Student: How does a binder grip a mostly helical surface where arginines sit among small and greasy side chains? The target is a CopY family transcriptional regulator from Lewinellaceae, and the binder is a nanobody.

Target: MEIPDPHQLSRRERQIMDLFFQHGELSAQAVQEQLPDAPGYATVRSLLRILEEKGHLSHSKSGRQFIYRPVAGVEKVKHQRLNHLLRTFFGGSISEAVAAFIQDPDNDLRPEELEELDKIIREARDK

Starting binder: DVQLVESGGGLVQPGGSLRLSCAASESLSSDDDMAWYRQGPGEQRELVAVIEGDGGTYYADSVKGRFTISRDNAKNMVYLLMSNLRPEDTAVYYCNRDGDSPWGQGTQVTVSS

Structure prediction before any mutation:
Amino acid sequence: MEIPDPHQLSRRERQIMDLFFQHGELSAQAVQEQLPDAPGYATVRSLLRILEEKGHLSHSKSGRQFIYRPVAGVEKVKHQRLNHLLRTFFGGSISEAVAAFIQDPDNDLRPEELEELDKIIREARDK
Amino acid sequence: DVQLVESGGGLVQPGGSLRLSCAASESLSSDDDMAWYRQGPGEQRELVAVIEGDGGTYYADSVKGRFTISRDNAKNMVYLLMSNLRPEDTAVYYCNRDGDSPWGQGTQVTVSS
Repeated sequence: MEIPDPHQLSRRERQIMDLFFQHGELSAQAVQEQLPDAPGYATVRSLLRILEEKGHLSHSKSGRQFIYRPVAGVEKVKHQRLNHLLRTFFGGSISEAVAAFIQDPDNDLRPEELEELDKIIREARDK
Repeated sequence: DVQLVESGGGLVQPGGSLRLSCAASESLSSDDDMAWYRQGPGEQRELVAVIEGDGGTYYADSVKGRFTISRDNAKNMVYLLMSNLRPEDTAVYYCNRDGDSPWGQGTQVTVSS
């Protein structure tokens, strides 16, 4: 139940992993179609092989092509990345991270989203 | 069933150059995609460069501008020209076709600071 260390990923490898966390399962062709400034198909296949060797992806065969998926479940990765962000930049404090987000004048936090956040906080207290 | 043999590694000073060679046991099709990978001490293997059958190339950010992949289909050879070598380039270098072939022995490159 170990989540592979994302710090050992190249820029392109990180871009590919983000697609998998957004979409779940993808073929090499689907990865190529969705990468920005996508490299050639063989390059995408080579990167997927390396990500599999590094333990980030696994595959199954569907007909004549491989379908890849992340080894770590999306929910576990979300928690790990959020905790890393909080420790690295906000002293482990969710309130400091939220304050920084809200104070950024480019953010467009809708009233509906604020109400949803308040609801989530209240529900957490009732556990 | 193609066999690929890497050669051309060695000990080199920082800033030096080496050319790695990958010899195929049978003719390489112009459609074959070929790649170089490397694995440094205590590290996981990483993709270094790809030359695709249509002529497209790819380079990892860490080597872009310093390494050049090329092929000579008449000689069944793929090359990796490495310039301005750094200690971080120290690794065993592997050649592979389409990423599906078994790994060979590789060729050791050591850049001594």

Tutor: It has to satisfy charges while fitting closely between them. Every structure and effect here is predicted, with no measurement behind it. Numbering is sequential along each chain, without an antibody scheme. Each trial changes the baseline, the best binder so far.

Student: Will D to E at position 33, G to T at position 99 and D to I at position 100 let the binder engage more strongly?

Tutor: Yes, the prediction is stronger, making this the baseline. In CDR1, the longer E33 adds a salt bridge to target R45, replacing the one D100 made from CDR3. T99 keeps a backbone hydrogen bond to target R49 and now rests against both arginines. No change can claim sole credit.

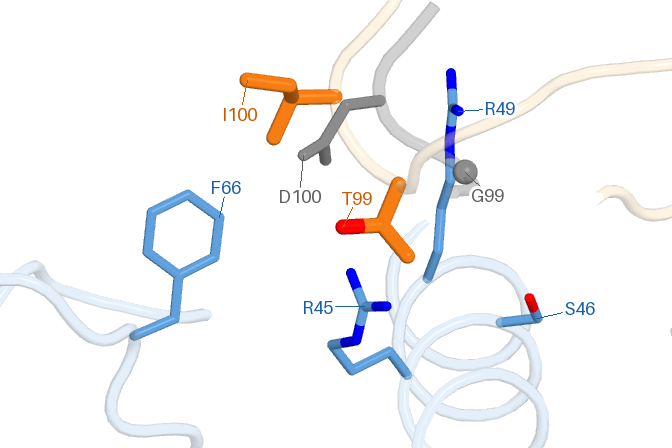
G to T at 99 and D to I at 100 near target R45 and R49, with old side chains gray, new ones orange and target residues blue. Each close-up shows one of several predicted models, with close polar atoms joined by dashes; a bond that most other predictions lack is treated as absent in the text.

Student: Do E to D at position 33, T to G at position 99 and S to A at position 101 make a weaker or stronger partner?

Tutor: Much weaker, the model suggests, with no reliable placement. Shortening the binder's E33 and T99 probably sacrifices their contacts with target R45.

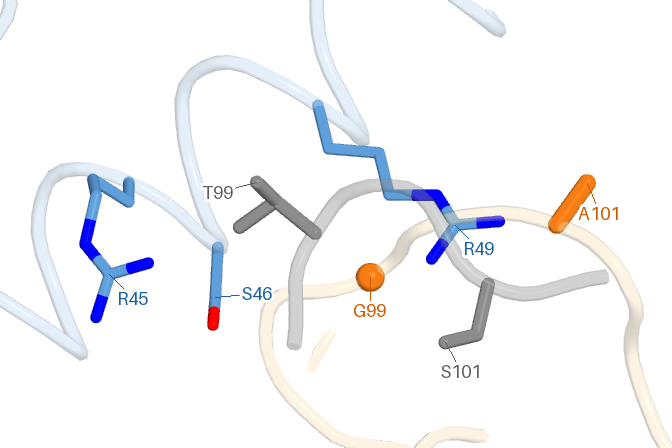
T to G at 99 and S to A at 101 on the baseline pose, near target R45 and R49.

Student: Are V to Y at position 50 and E to Y at position 52 likely to be harmful?

Tutor: Yes, very harmful in the prediction, which finds no convincing fit. In the baseline, both CDR2 residues meet target T43, and E52 hydrogen-bonds to its side chain and the nearby backbone. Tyrosines may crowd that spot.

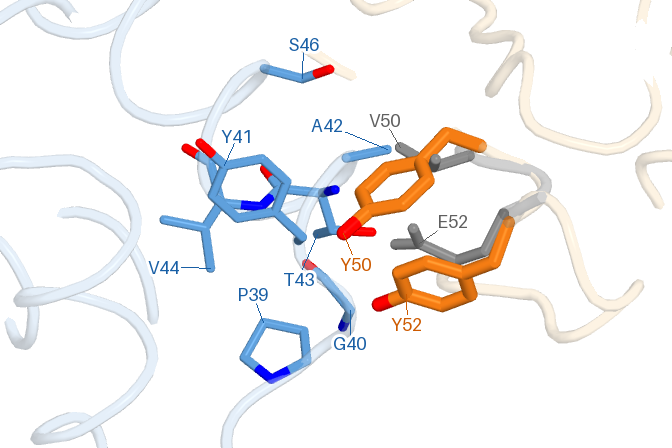
Tyrosines at 50 and 52 on the baseline pose, near target A42 and T43.

Student: Gain, loss or neutral for E to D at position 52, Y to L at position 58 and S to G at position 101?

Tutor: A large predicted loss, with placement uncertain. Aspartate keeps the charge but may not reach target T43, which the binder's Y58 ring also covers in the baseline.

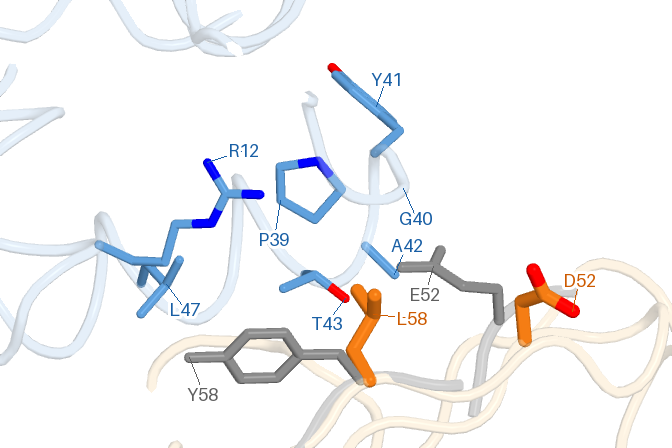
E to D at 52 and Y to L at 58 on the baseline pose, near target T43.

Student: Will A to E at position 35, V to E at position 50, E to S at position 52 and I to P at position 100 strengthen binding?

Tutor: No, it is modelled as far weaker, without a trustworthy pose. The new acids could be buried unpaired near target S46 and T43.

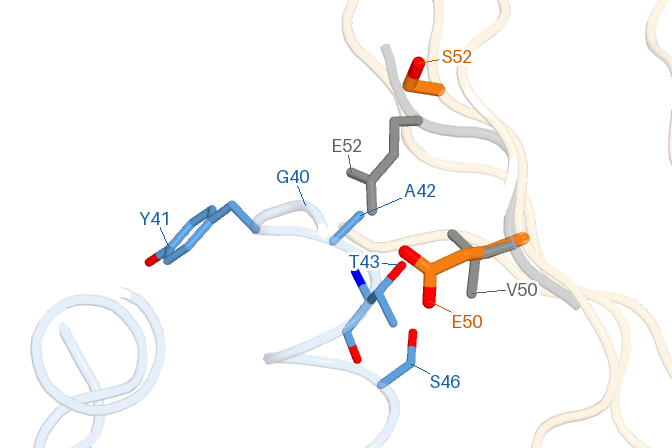
E to S at 52 and V to E at 50 on the baseline pose, near target T43 and S46.

Student: Weaker or stronger with V to N at position 50, E to K at position 52, Y to R at position 58 and S to G at position 101?

Tutor: Far weaker by prediction, with no settled arrangement. Positive side chains plausibly suit this arginine-rich site poorly, and lysine cannot accept hydrogen bonds from the target's backbone.

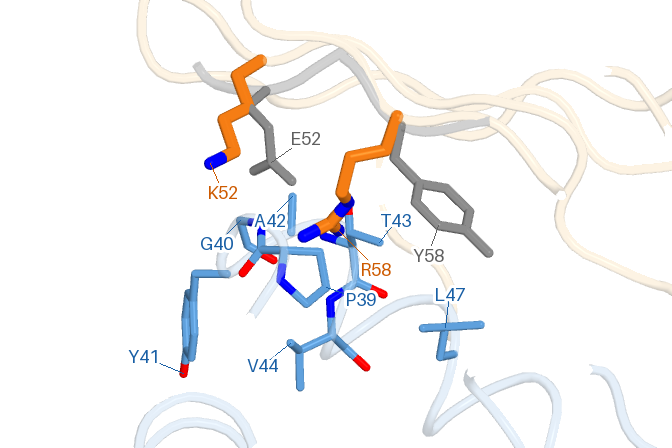
E to K at 52 and Y to R at 58 on the baseline pose, near target A42 and T43.

Student: Should N to H at position 96 and D to N at position 98 do harm?

Tutor: Yes, severe harm is predicted, and the docking becomes doubtful. The binder's N96 only grazes target R49, and D98 bonds to it through backbone, which asparagine also has. The contacts leave this unexplained.

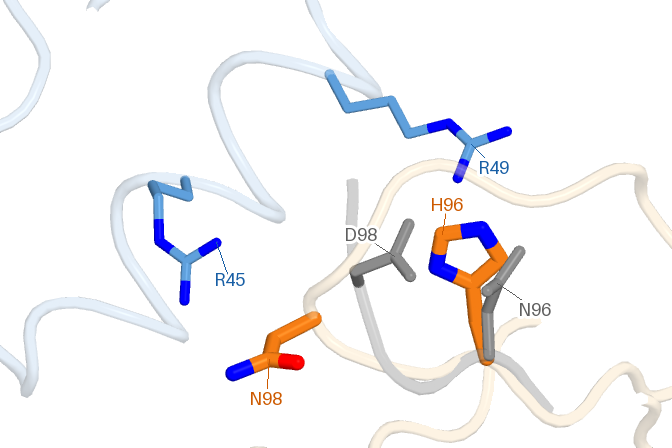
N to H at 96 and D to N at 98 on the baseline pose, near target R45 and R49.

Student: How would you label E to S at position 52 with Y to L at position 58?

Tutor: A large computed loss, lacking a dependable pose. Both side chains shrink, probably leaving target T43 less well bonded and covered.

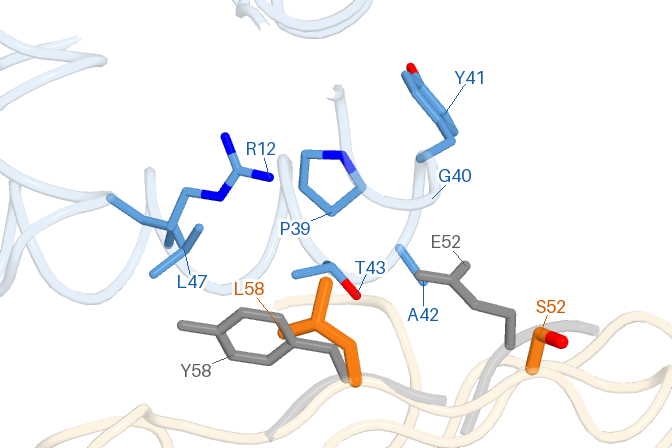
E to S at 52 and Y to L at 58 on the baseline pose, near target T43.

Student: Will Y to E at position 58, T to W at position 99 and S to Y at position 101 tighten the grip?

Tutor: No, a far looser grip is expected, with no clear placement. The ring against target T43 goes, and bulky newcomers may disturb CDR3's backbone bonds to target R49.

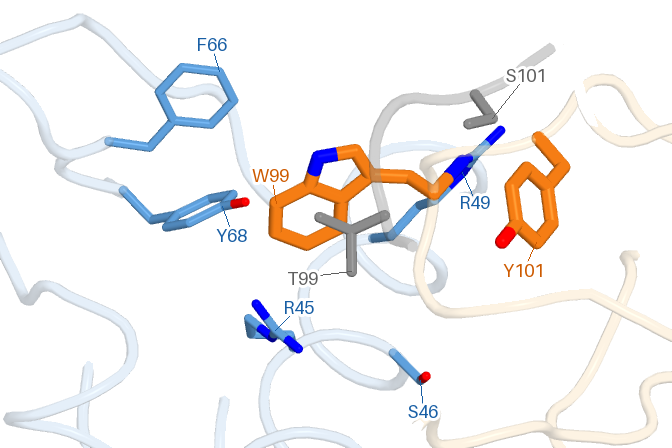
T to W at 99 and S to Y at 101, near target R45 and R49.

Student: Do T to V at position 99 and I to N at position 100 weaken or strengthen it?

Tutor: Neither, by prediction, so the baseline stays. Valine, shaped like threonine, still leans on target R45 and keeps the backbone bond to target R49. Position 100 makes only glancing contact either way.

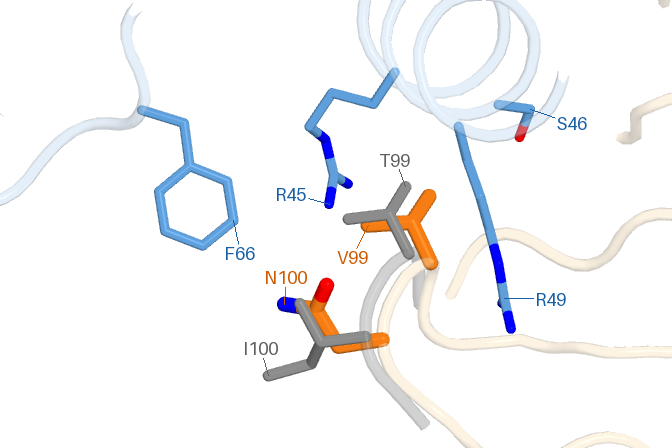
T to V at 99 and I to N at 100, near target R49 and F66.

Student: Are A to L at position 35 and I to F at position 100 likely to hurt?

Tutor: No, they are predicted to help, and become the baseline. The binder's F100 now lies against target F66, an aromatic pairing, while L35 brushes target A42 as well as S46. E52 also gains a bond to the backbone of target G40, though D98 loses its bond to target R49. Either change could be responsible.

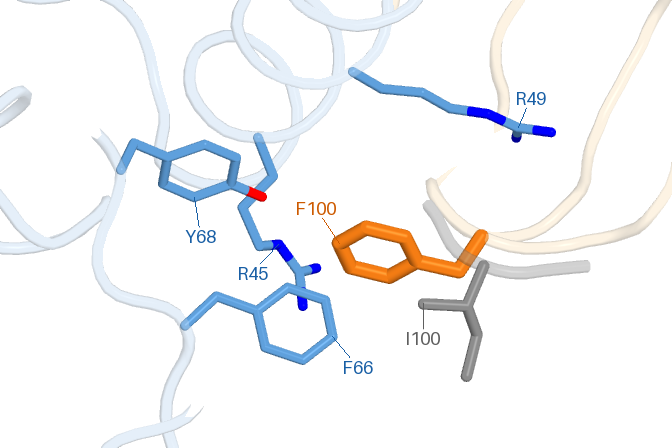
I to F at 100, near target F66 and Y68.

Student: Gain, loss or neutral for E to W at position 33, V to T at position 50, F to L at position 100 and S to Y at position 101?

Tutor: A heavy predicted loss, with the pose in doubt. Among several possible causes, tryptophan cannot keep the salt bridge to target R45.

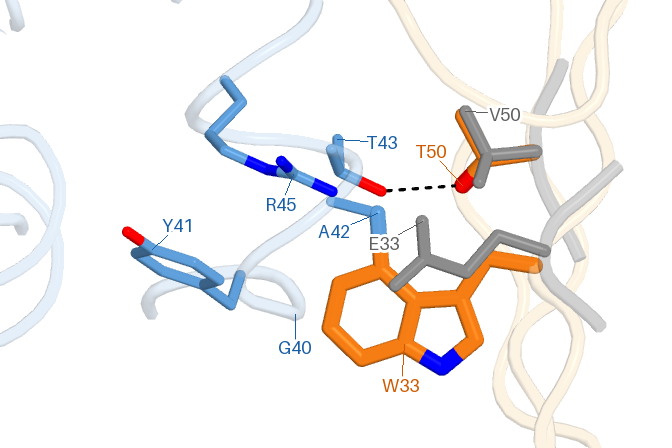
E to W at 33 and V to T at 50, near target T43 and R45.

Student: Will V to L at position 50, Y to D at position 58, T to I at position 99 and F to I at position 100 improve engagement?

Tutor: No, it is computed as much weaker, with no credible fit. Isoleucine has already been tolerated at 100, so suspicion falls on the others, including those flanking target T43.

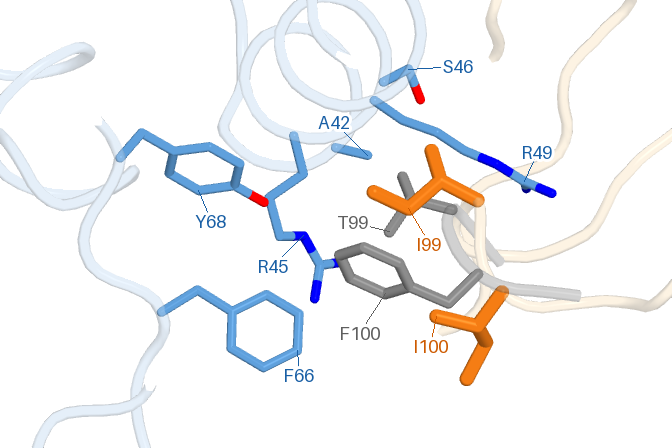
Isoleucines at 99 and 100 on the baseline pose, near target R45 and F66.

Student: Weaker or stronger with L to E at position 35, E to L at position 52, Y to W at position 58 and S to L at position 101?

Tutor: Much weaker in the model, and not reliably placed. Leucine at 52 cannot make glutamate's side-chain hydrogen bonds around target T43, one plausible cause.

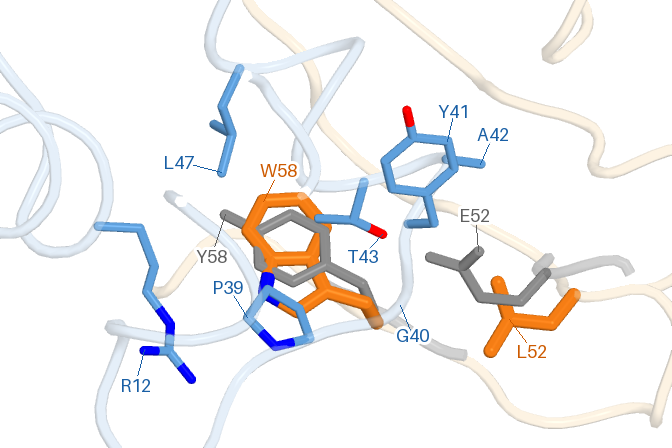
E to L at 52 and Y to W at 58 on the baseline pose, near target G40 and T43.

Student: Is harm likely from L to F at position 35, V to L at position 50, E to V at position 52 and Y to H at position 58?

Tutor: Yes, great harm is predicted, leaving the orientation unresolved. The binder's acid at 52 goes again, and larger neighbours may crowd target T43 and S46.

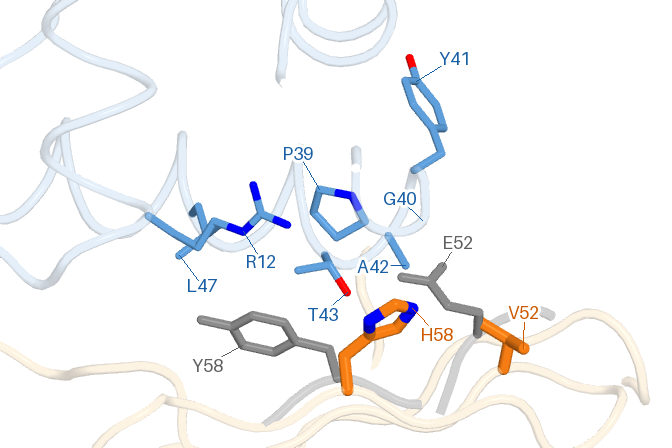
E to V at 52 and Y to H at 58 on the baseline pose, near target A42 and T43.

Student: What label fits E to Q at position 33 with Y to L at position 58?

Tutor: A large modelled loss, without a secure pose. Glutamine keeps the length but lacks the charge for target R45, and leucine removes the ring beside target T43. Either may matter.

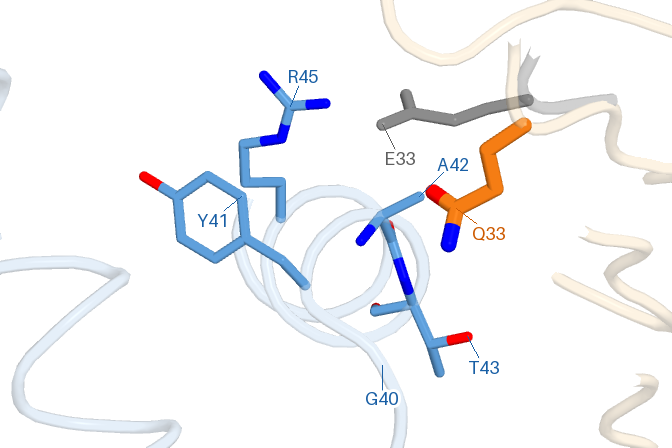
E to Q at 33 on the baseline pose, near target A42 and R45.

Student: Will L to I at position 35, N to Y at position 96 and T to V at position 99 strengthen binding?

Tutor: No, the prediction is far weaker, although the binder still docks. I35 slips from target A42 and V99 from target S46, while Y96 skims target R49 as asparagine did. Such small shifts hardly explain the drop.

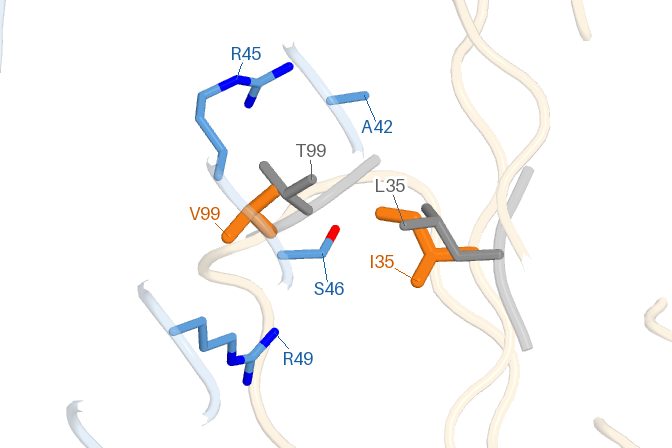
T to V at 99 and L to I at 35, near target A42 and S46.

Student: Weaker or stronger with S to D at position 30, D to N at position 98, T to V at position 99 and F to N at position 100?

Tutor: Stronger, the model indicates, so this becomes the baseline. V99 nestles against target A42 and R45, and N98 grazes that arginine. N100 gives up target F66. D30 makes no lasting contact, though its charge might suit the positive site. The contacts only partly explain the gain.

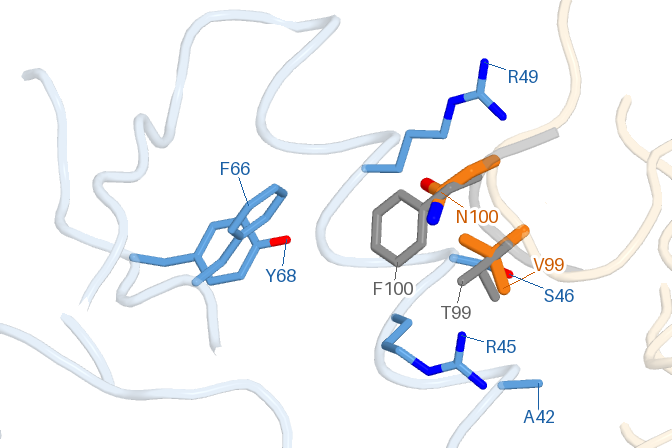
T to V at 99 and F to N at 100, near target A42, R45 and F66.

Student: Which design is best overall?

Tutor: That one, predicted to be far better than the start, with moderate confidence in its interface.

Final binder: DVQLVESGGGLVQPGGSLRLSCAASESLSDDDEMLWYRQGPGEQRELVAVIEGDGGTYYADSVKGRFTISRDNAKNMVYLLMSNLRPEDTAVYYCNRNVNSPWGQGTQVTVSS

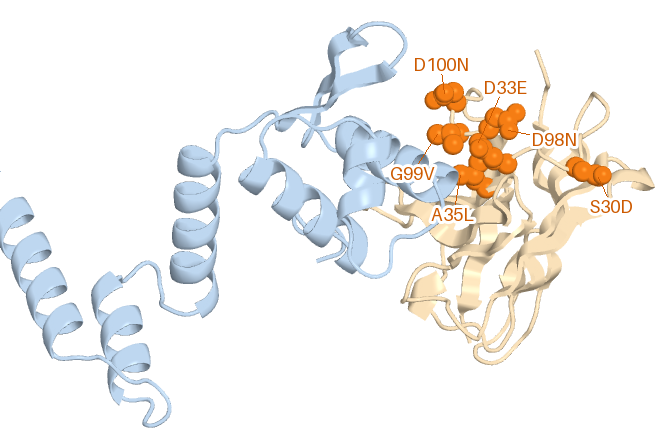
The final complex, with the target pale blue, the binder pale orange and side chains differing from the start as orange spheres.

Student: What does this target want from a binder?

Tutor: The predictions favor glutamate at 33 for target R45, and glutamate at 52 for the backbone of target Y41 to T43, with V50 and Y58 against that threonine. In CDR3 they favor compact threonine or valine at 99 and serine at 101, whose backbones bond to target R49. Position 100 is permissive, and leucine is accepted at 35.

The binder's framework contributes too, though it goes untested: Y37 and L47 meet target S46, R45 and W103 engage target E53, and D61 pairs with target R11.

The predictions argue against replacing the binder's V50, E52, Y58, N96 or S101, or removing the charge at 33. Those changes always come in combinations, so each warning remains an inference.